Researcher: The target is GL16454, from the obscura group, with this sequence: MSFDRNTNNTQEPTAAAASDTREETLVESLMENLVHIRVQQRSSSRKTITTVQGLAAEFDLKKITRACRKEFACNGTVTEHPEQGLVIHLEGDQRENVRQWLIKTDLCKPDQLKVH

The starting nanobody, numbered sequentially along its chain, is: AVQLQASGGGFVQPGGSLRLSCAASGFDVDIGTMGWFRQAPGKEREFVSAIIGILDSTYYADSVKGRFTISRDNSKNTVYLQMNSLRAEDTATYYCAARNGVREPVDEPESYKYWGQGTQVTVSS

Here is the predicted structure of the unmutated complex.
């Protein structure tokens, strides 16, 4: 029983050629669907903010943010951006904490995560 | 440490109803995956139902679709299995189980890391 909606492997004619293309497409999909974990310092204050961008749209990011606030003892929120979509913001430099938590919870694989 | 406590089993006549509860500690039912499995004497453990918290999605074995409903109460960190229209073949020990991942099939017992103690459900006339 499959619970994600990745489509691809029963397709038509180009199935054998699509196999090779499918493997390349899967790699490209992983690269294109990277989760970006960044830190930035607000120019008007010396506080750092960690952002998490690119989590799967099916995930409830408010739930993830709540879990991160509890686990890392920090504040956090979800914001919506026209170009980036929903982005998690956590106070402080939480880059490694978030990376480890996403892997531990199996919400992401290590190769899906880019820490800047 | 993760602990799961299943309760709510009992004796019921065919056509009756029971509600099982699985209270979790050390595990967030709003994020993780919770499953119900059952095992009758002399049979293998079989999948009943699951909820994947982070996806807010529910799953049922064909044998219980339309009769059983899985749900949760995040304020109590508890998952429920409402069992209606019970039949003799539903007689079993029911176990709740938990894992953090979302990628493994929900109907595979081996994909679940944490298991509660069973609660007995007996359906007989």
């Amino acid at each position: 029983m499959s619970f994600d909606r990745n489509t691809n492997n029963t397709q038509e004619p180009t199935a054998a050629a699509a196999s090779d293309t499918r493997e390349e497409t899967l790699v490209e999909s992983l690269m294109e669907n990277l989760v970006h974990i960044r830190v930035q310092q607000r120019s008007s204050s010396r506080k750092t903010i960690t952002t998490v961008q690119g989590l799967a749209a099916e995930f409830d990011l408010k739930k993830i943010t709540r879990a991160c606030r509890k686990e890392f003892a920090c504040n956090g929120t979800v914001t919506e951006h026209p170009e980036q979509g929903l982005v998690i913001h956590l106070e402080g430099d939480q880059r490694e904490n978030v990376r480890q938590w996403l892997i531990k919870t199996d919400l992401c694989k290590p190769d899906q995560l880019k820490v800047h | 440490a993760v602990q799961l406590q299943a309760s709510g089993g009992g004796f019921v006549q065919p056509g009756g109803s029971l509600r099982l509860s699985c209270a979790a500690s050390g595990f967030d039912v709003d994020i993780g995956t919770m499953g119900w499995f059952r095992q009758a004497p002399g049979k293998e453990r079989e999948f009943v139902s699951a909820i994947i918290g982070i996806l807010d999605s529910t799953y049922y074995a064909d044998s219980v679709k339309g009769r059983f409903t899985i749900s949760r109460d995040n304020s109590k960190n508890t998952v429920y299995l409402q069992m209606n229209s019970l039949r003799a073949e539903d007689t079993a020990t029911y176990y709740c189980a938990a894992r953090n991942g979302v990628r493994e099939p929900v109907d595979e017992p081996e994909s679940y890391k944490y298991w509660g103690q069973g609660t007995q459900v007996t359906v007989s006339s």

Modeller: None of these binders has been made or tested, so every structure and binding effect here is a prediction.

Researcher: What happens with G101H/E104Y, in the binder's CDR3?

Modeller: That variant is predicted to bind worse than the start. A flexible glycine and an acidic glutamate both give way to bulky rings. Neither the starting design nor this variant can be placed reliably on the target, so there are no contacts to explain the decline.

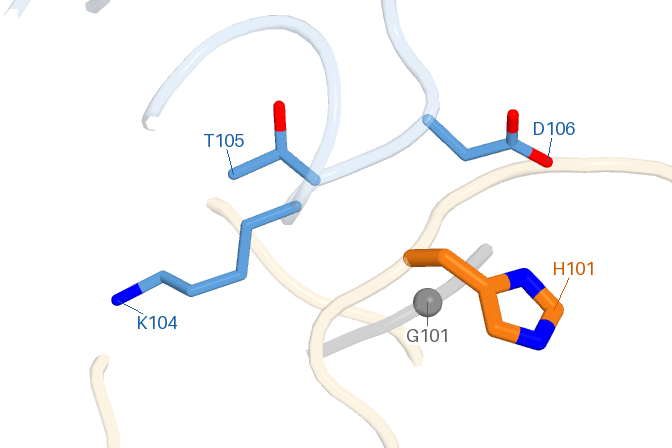
Binder edit G101H is shown with target K104, T105 and D106, with the old side chain gray, the new one orange and target residues blue. The close-ups each come from a single predicted structure, whose polar contacts are dashed; the discussion ignores those that don't recur across predictions.

Researcher: And P105Y/V106P, further along that loop?

Modeller: Predicted binding is about the same. In effect the proline moves along by one position, relocating a backbone constraint, and a tyrosine takes its old place. The binder's position on the target remains uncertain, and the edits are not kept.

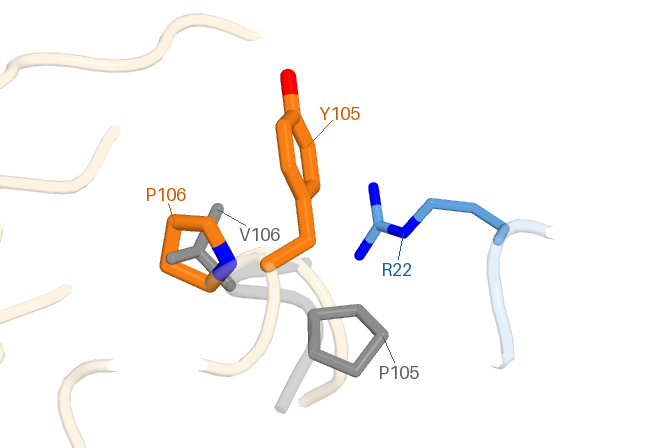
Binder edits P105Y/V106P are shown with target R22, with the old binder laid onto the new pose.

Researcher: How does Y59Q/N100S compare with the start?

Modeller: It makes no real difference to predicted binding. CDR2 trades an aromatic ring for a polar amide, and CDR3 trades an amide for a small hydroxyl group. No dependable binding arrangement emerges, and the start is still the best design so far.

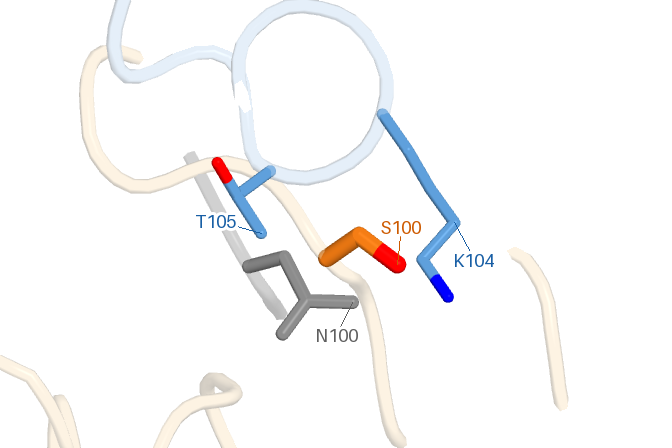
Binder edit N100S appears with target K104 and T105.

Researcher: What about L55Y/N100Q?

Modeller: This pair is expected to bind worse. It puts an aromatic ring in place of a CDR2 leucine and lengthens the CDR3 amide side chain by one carbon. Without a trustworthy model of the complex, I cannot trace the loss to either edit.

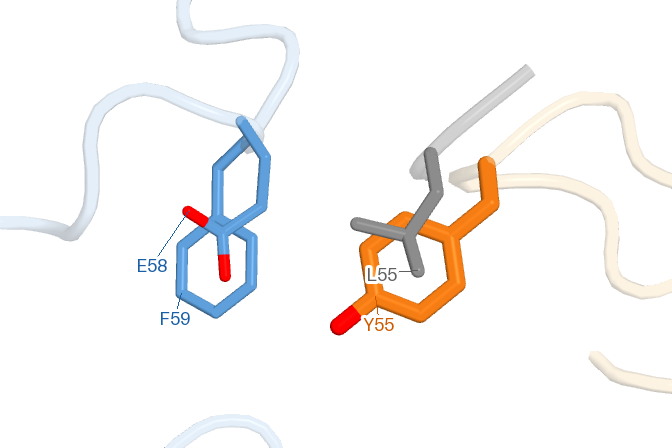
Binder edit L55Y is drawn with target E58 and F59.

Researcher: What does I54H/R103L do?

Modeller: The prediction is for worse binding than the start. CDR2 exchanges a hydrophobic isoleucine for a more polar histidine, while CDR3 gives up a positive charge for a leucine. The interface is unresolved, and the two effects cannot be separated.

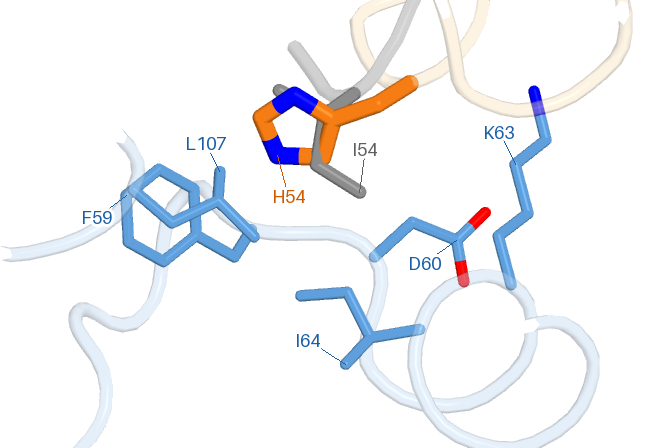
Binder edit I54H is shown with target F59, D60, K63, I64 and L107.

Researcher: And N100F on its own?

Modeller: Modelled binding is essentially unchanged, and the placement is still unreliable. Phenylalanine is larger than asparagine and cannot form its side-chain hydrogen bonds, so the starting design seems fairly indifferent to the chemistry at binder position 100. The asparagine stays.

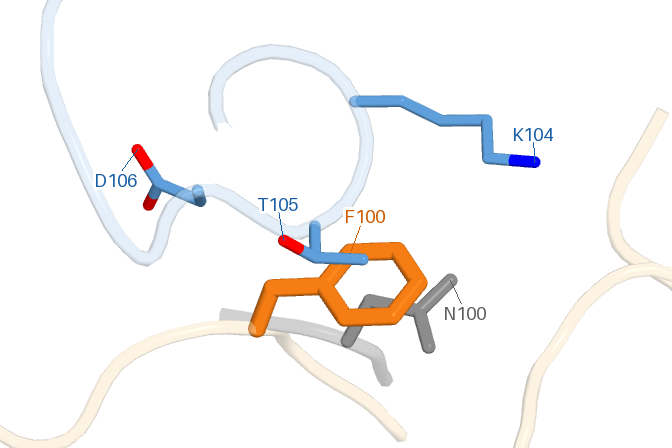
Binder edit N100F appears with target K104, T105 and D106.

Researcher: How does I54R fare?

Modeller: It is predicted to bind worse. There are no reliable contacts to consult, but this single edit isolates the position. Together with the earlier histidine variant, it suggests that binder position 54 prefers a hydrophobic side chain to a polar or charged one.

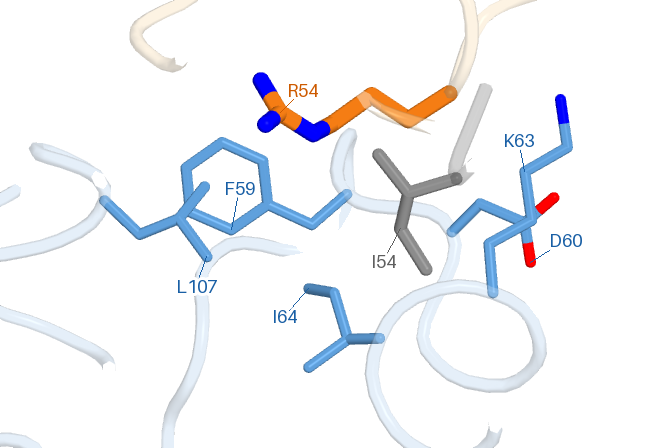
Binder edit I54R is drawn with target F59, D60, K63, I64 and L107.

Researcher: What comes of I31W/G53W?

Modeller: Predicted binding gets worse. CDR1 and CDR2 each receive a tryptophan, the largest side chain, one of them where glycine has none. Crowding or altered loop shape is plausible, though the complex is too uncertain to show either.

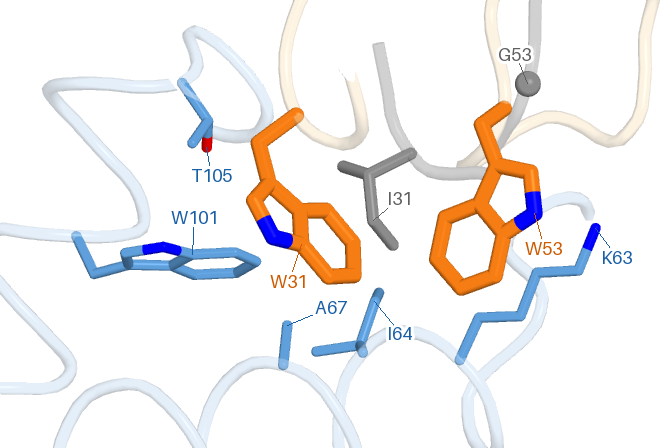
Binder edits I31W/G53W are shown with target K63, I64, A67, W101 and T105.

Researcher: And D28P/G53S, in the same two loops?

Modeller: This variant is also computed to bind worse than the start. Both edits restrict backbone freedom, and the proline also removes a negative charge from CDR1. With no settled position on the target, the cause stays open.

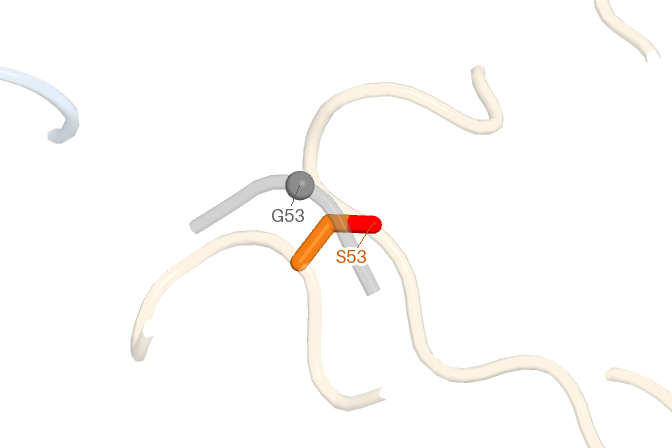
Binder edit G53S is shown with no target residue close enough to be drawn.

Researcher: What is the effect of D30S?

Modeller: That single CDR1 edit is predicted to make binding worse. Serine is small and polar like aspartate but uncharged, so I infer that the carboxylate is useful. The uncertain structures cannot identify a partner for it.

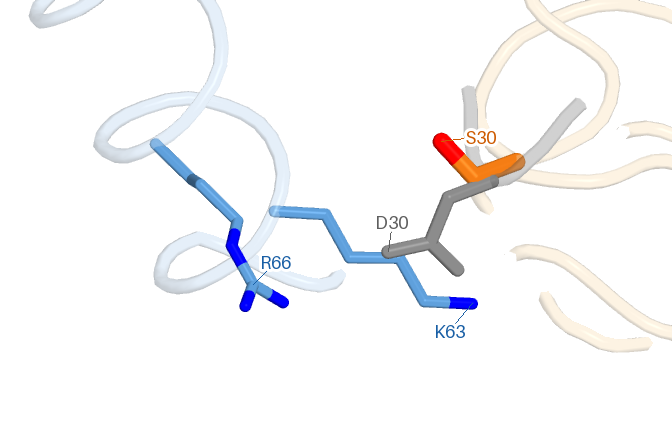
Binder edit D30S appears with target K63 and R66.

Researcher: How about D28W/D30W?

Modeller: Worse binding is predicted. Two acidic CDR1 residues become large aromatics, again without a credible interface. The result fits a useful aspartate at binder position 30, although D28W may contribute. The start remains the best design so far.

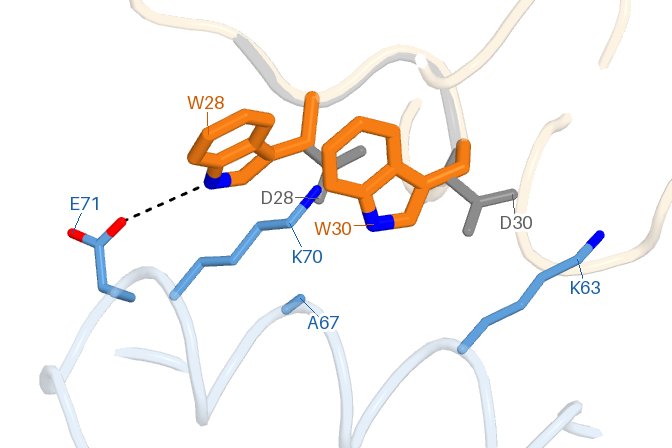
Binder edits D28W/D30W are shown with target K63, A67, K70 and E71, with the old binder laid onto the new pose.

Researcher: What does S57K do in CDR2?

Modeller: It is predicted to bind far better, and it becomes the best design so far. The binder now has a defined position on the target. Yet binder K57 makes no consistent contact with the target, so direct contacts do not explain the gain. A long, positively charged side chain might influence the loop's shape or the local charge balance, but that is conjecture.

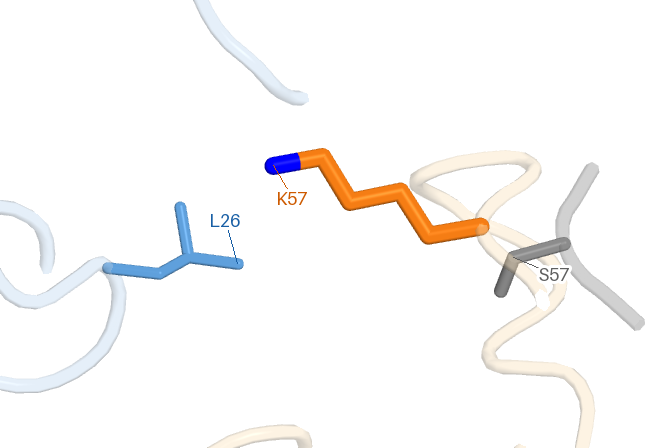
Binder edit S57K is drawn with target L26.

Researcher: With K57 in the binder, what does D28N/E108R change?

Modeller: The variant is expected to bind better, so both edits are carried forward. In CDR1, N28 only grazes target A67, just as the aspartate does. In CDR3, E108 has no stable contact, whereas R108 brushes target R5 and N8.

The binder also shifts, bringing its D56 near target D60, a pairing of like charges that would usually be unfavorable. These contacts offer little explanation. Both edits make the binder's net charge more positive, which may matter, but neither can be credited separately.

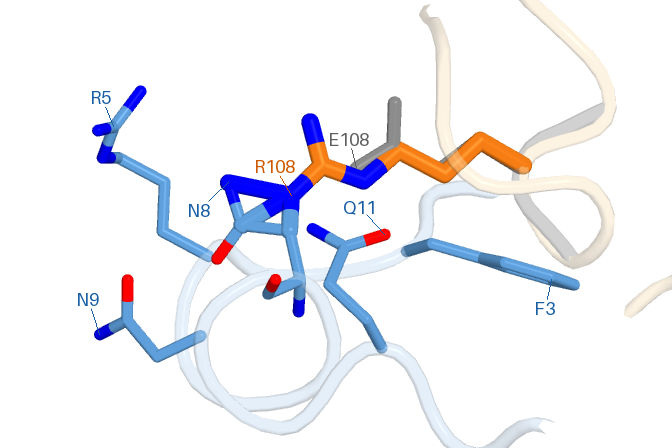
Binder edit E108R is shown with target F3, R5, N8, N9 and Q11, with the old binder laid onto the new pose.

Researcher: What happens when L55H/D107H is added?

Modeller: Predicted binding is far worse than for the best design so far. Binder H55 still rests against target E58 and F59, as the leucine does. In CDR3, H107 loses the aspartate's faint contact with target F3, and the binder moves on the target.

Histidine is more polar than leucine and may be a poorer partner for the phenylalanine ring. Still, the contact changes are small for so large a drop, and either edit could be responsible. Neither is kept.

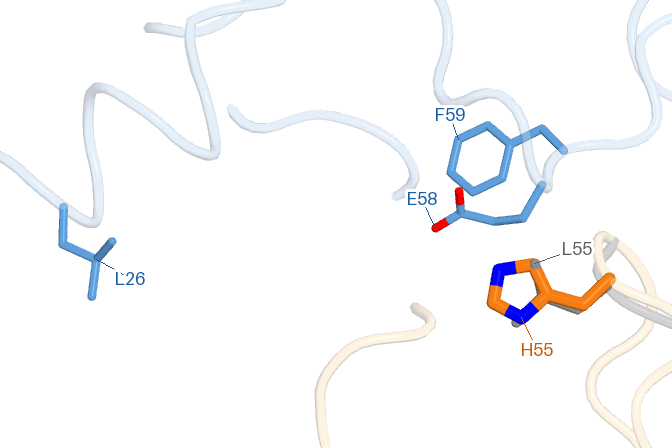
Binder edit L55H appears with target L26, E58 and F59.

Researcher: And L55I/V102P?

Modeller: This one is predicted to bind better and becomes the best design so far. Binder I55 preserves the packing against target E58 and F59. In CDR3, V102 only skims target L30, F59 and L107, while P102 sits firmly against F59. As the binder repositions, its I31 gains packing against target L107, and its R103 loses packing against target K109.

Proline may steady the loop while offering a nonpolar ring to the phenylalanine, and isoleucine keeps an aliphatic side chain beside the same residue. A closer hydrophobic fit is a reasonable inference, with the credit belonging to the pair.

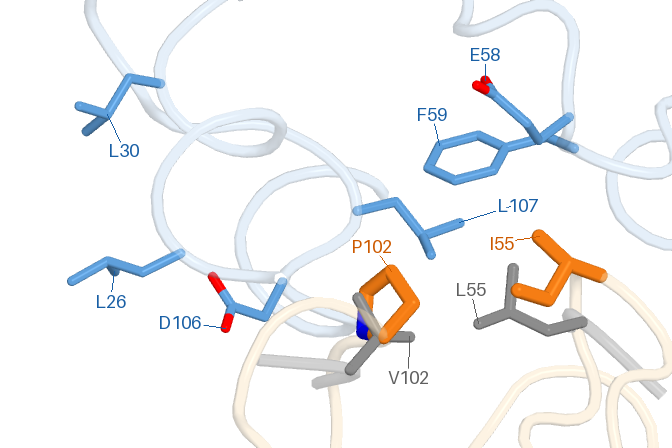
Binder edits L55I/V102P are drawn with target L26, L30, E58, F59, D106 and L107.

Researcher: From that design, how does D30G/R103Y turn out?

Modeller: It is computed to bind worse. Binder D30 lies against target K63 and forms salt bridges with K63 and R66, whereas glycine retains only a glancing contact with K63. Binder R103 lightly touches target F59 and L107. In a shifted arrangement, Y103 packs against target V27, L30, M31 and L107 and hydrogen bonds to the L107 backbone.

The tyrosine's added contacts do not yield a net gain. Losing the salt bridges may outweigh them, or the tyrosine may itself draw the binder into a less favorable position.

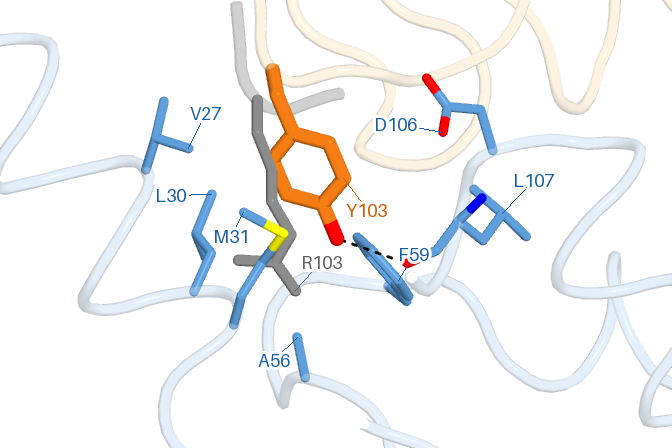
Binder edit R103Y is shown with target V27, L30, M31, A56, F59, D106 and L107.

Researcher: What about D30W alone?

Modeller: Worse binding is predicted, so the aspartate stays. Tryptophan still leans on target K63, but the salt bridges to target K63 and R66 disappear. This isolated edit suggests that packing cannot substitute for a negative charge facing those basic residues. That reading fits the serine, glycine and earlier tryptophan variants too.

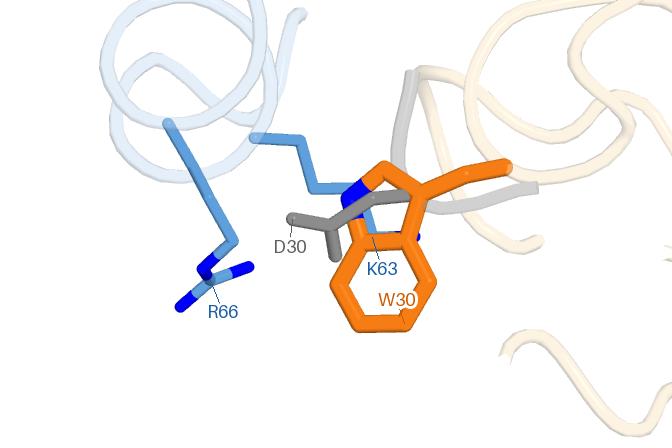
Binder edit D30W appears with target K63 and R66.

Researcher: And I55W/R103F?

Modeller: That variant is predicted to bind far worse. Binder W55 keeps the isoleucine's contact with target F59 but loses E58. Binder F103 replaces the arginine's light contacts with packing against target V27, L30, M31, F59 and L107.

The rest of the interface slides. Binder I31 gains target A67 and loses L107, binder P102 moves from target F59 to L107, and binder I54 loses its backbone hydrogen bond with target D60. The bulky rings may make their own contacts at the expense of the existing fit, though their separate roles are unknown.

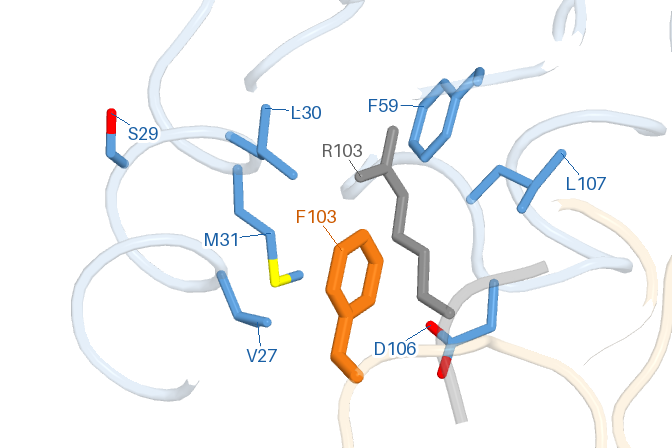
Binder edit R103F is drawn with target V27, S29, L30, M31, F59, D106 and L107.

Researcher: Which design is best overall?

Modeller: The one carrying D28N/L55I/S57K/V102P/E108R, which is predicted to bind far better than the start and has a confidently modelled interface. Its sequence is: AVQLQASGGGFVQPGGSLRLSCAASGFNVDIGTMGWFRQAPGKEREFVSAIIGIIDKTYYADSVKGRFTISRDNSKNTVYLQMNSLRAEDTATYYCAARNGPREPVDRPESYKYWGQGTQVTVSS

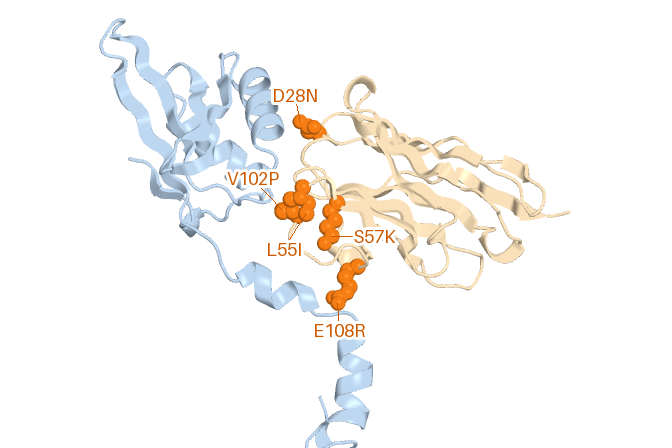
The whole final complex is shown with the target pale blue, the binder pale orange and the side chains that differ from the start as orange spheres.

Researcher: What does this target want from a binder?

Modeller: The predictions favor compact nonpolar side chains on a hydrophobic patch, with acidic residues facing the nearby positive charges. Binder I31 packs against target K63, I64, W101, T105 and L107, and binder I54 against target F59, I64 and L107. Binder I55 and P102 also gather around target F59.

Among the charges, binder D30 has the strongest support, pairing with K63 and R66 on a target helix. Binder D56 also forms a salt bridge with target K63, and binder D107 with target R22. The match is imperfect, since binder D56 lies near target D60 and binder R72 near target K63.

Hydrogen bonds appear to align the loops. The backbones of binder I54 and G101 bond to those of target D60 and T105, respectively. The binder's G53 backbone bonds to target K63, and its N100 to the target's K104 backbone.

The predictions also favor keeping binder K57 and the N28/R108 pair, although contacts do not explain their benefit. They disfavor removing the acid at binder position 30 or putting a charge at 54. Aromatic rings at 55 and hydrophobic replacements for R103 also look unfavorable, though those appear only in paired edits. Extra packing is best avoided when it comes at the cost of the salt bridges or the backbone alignment.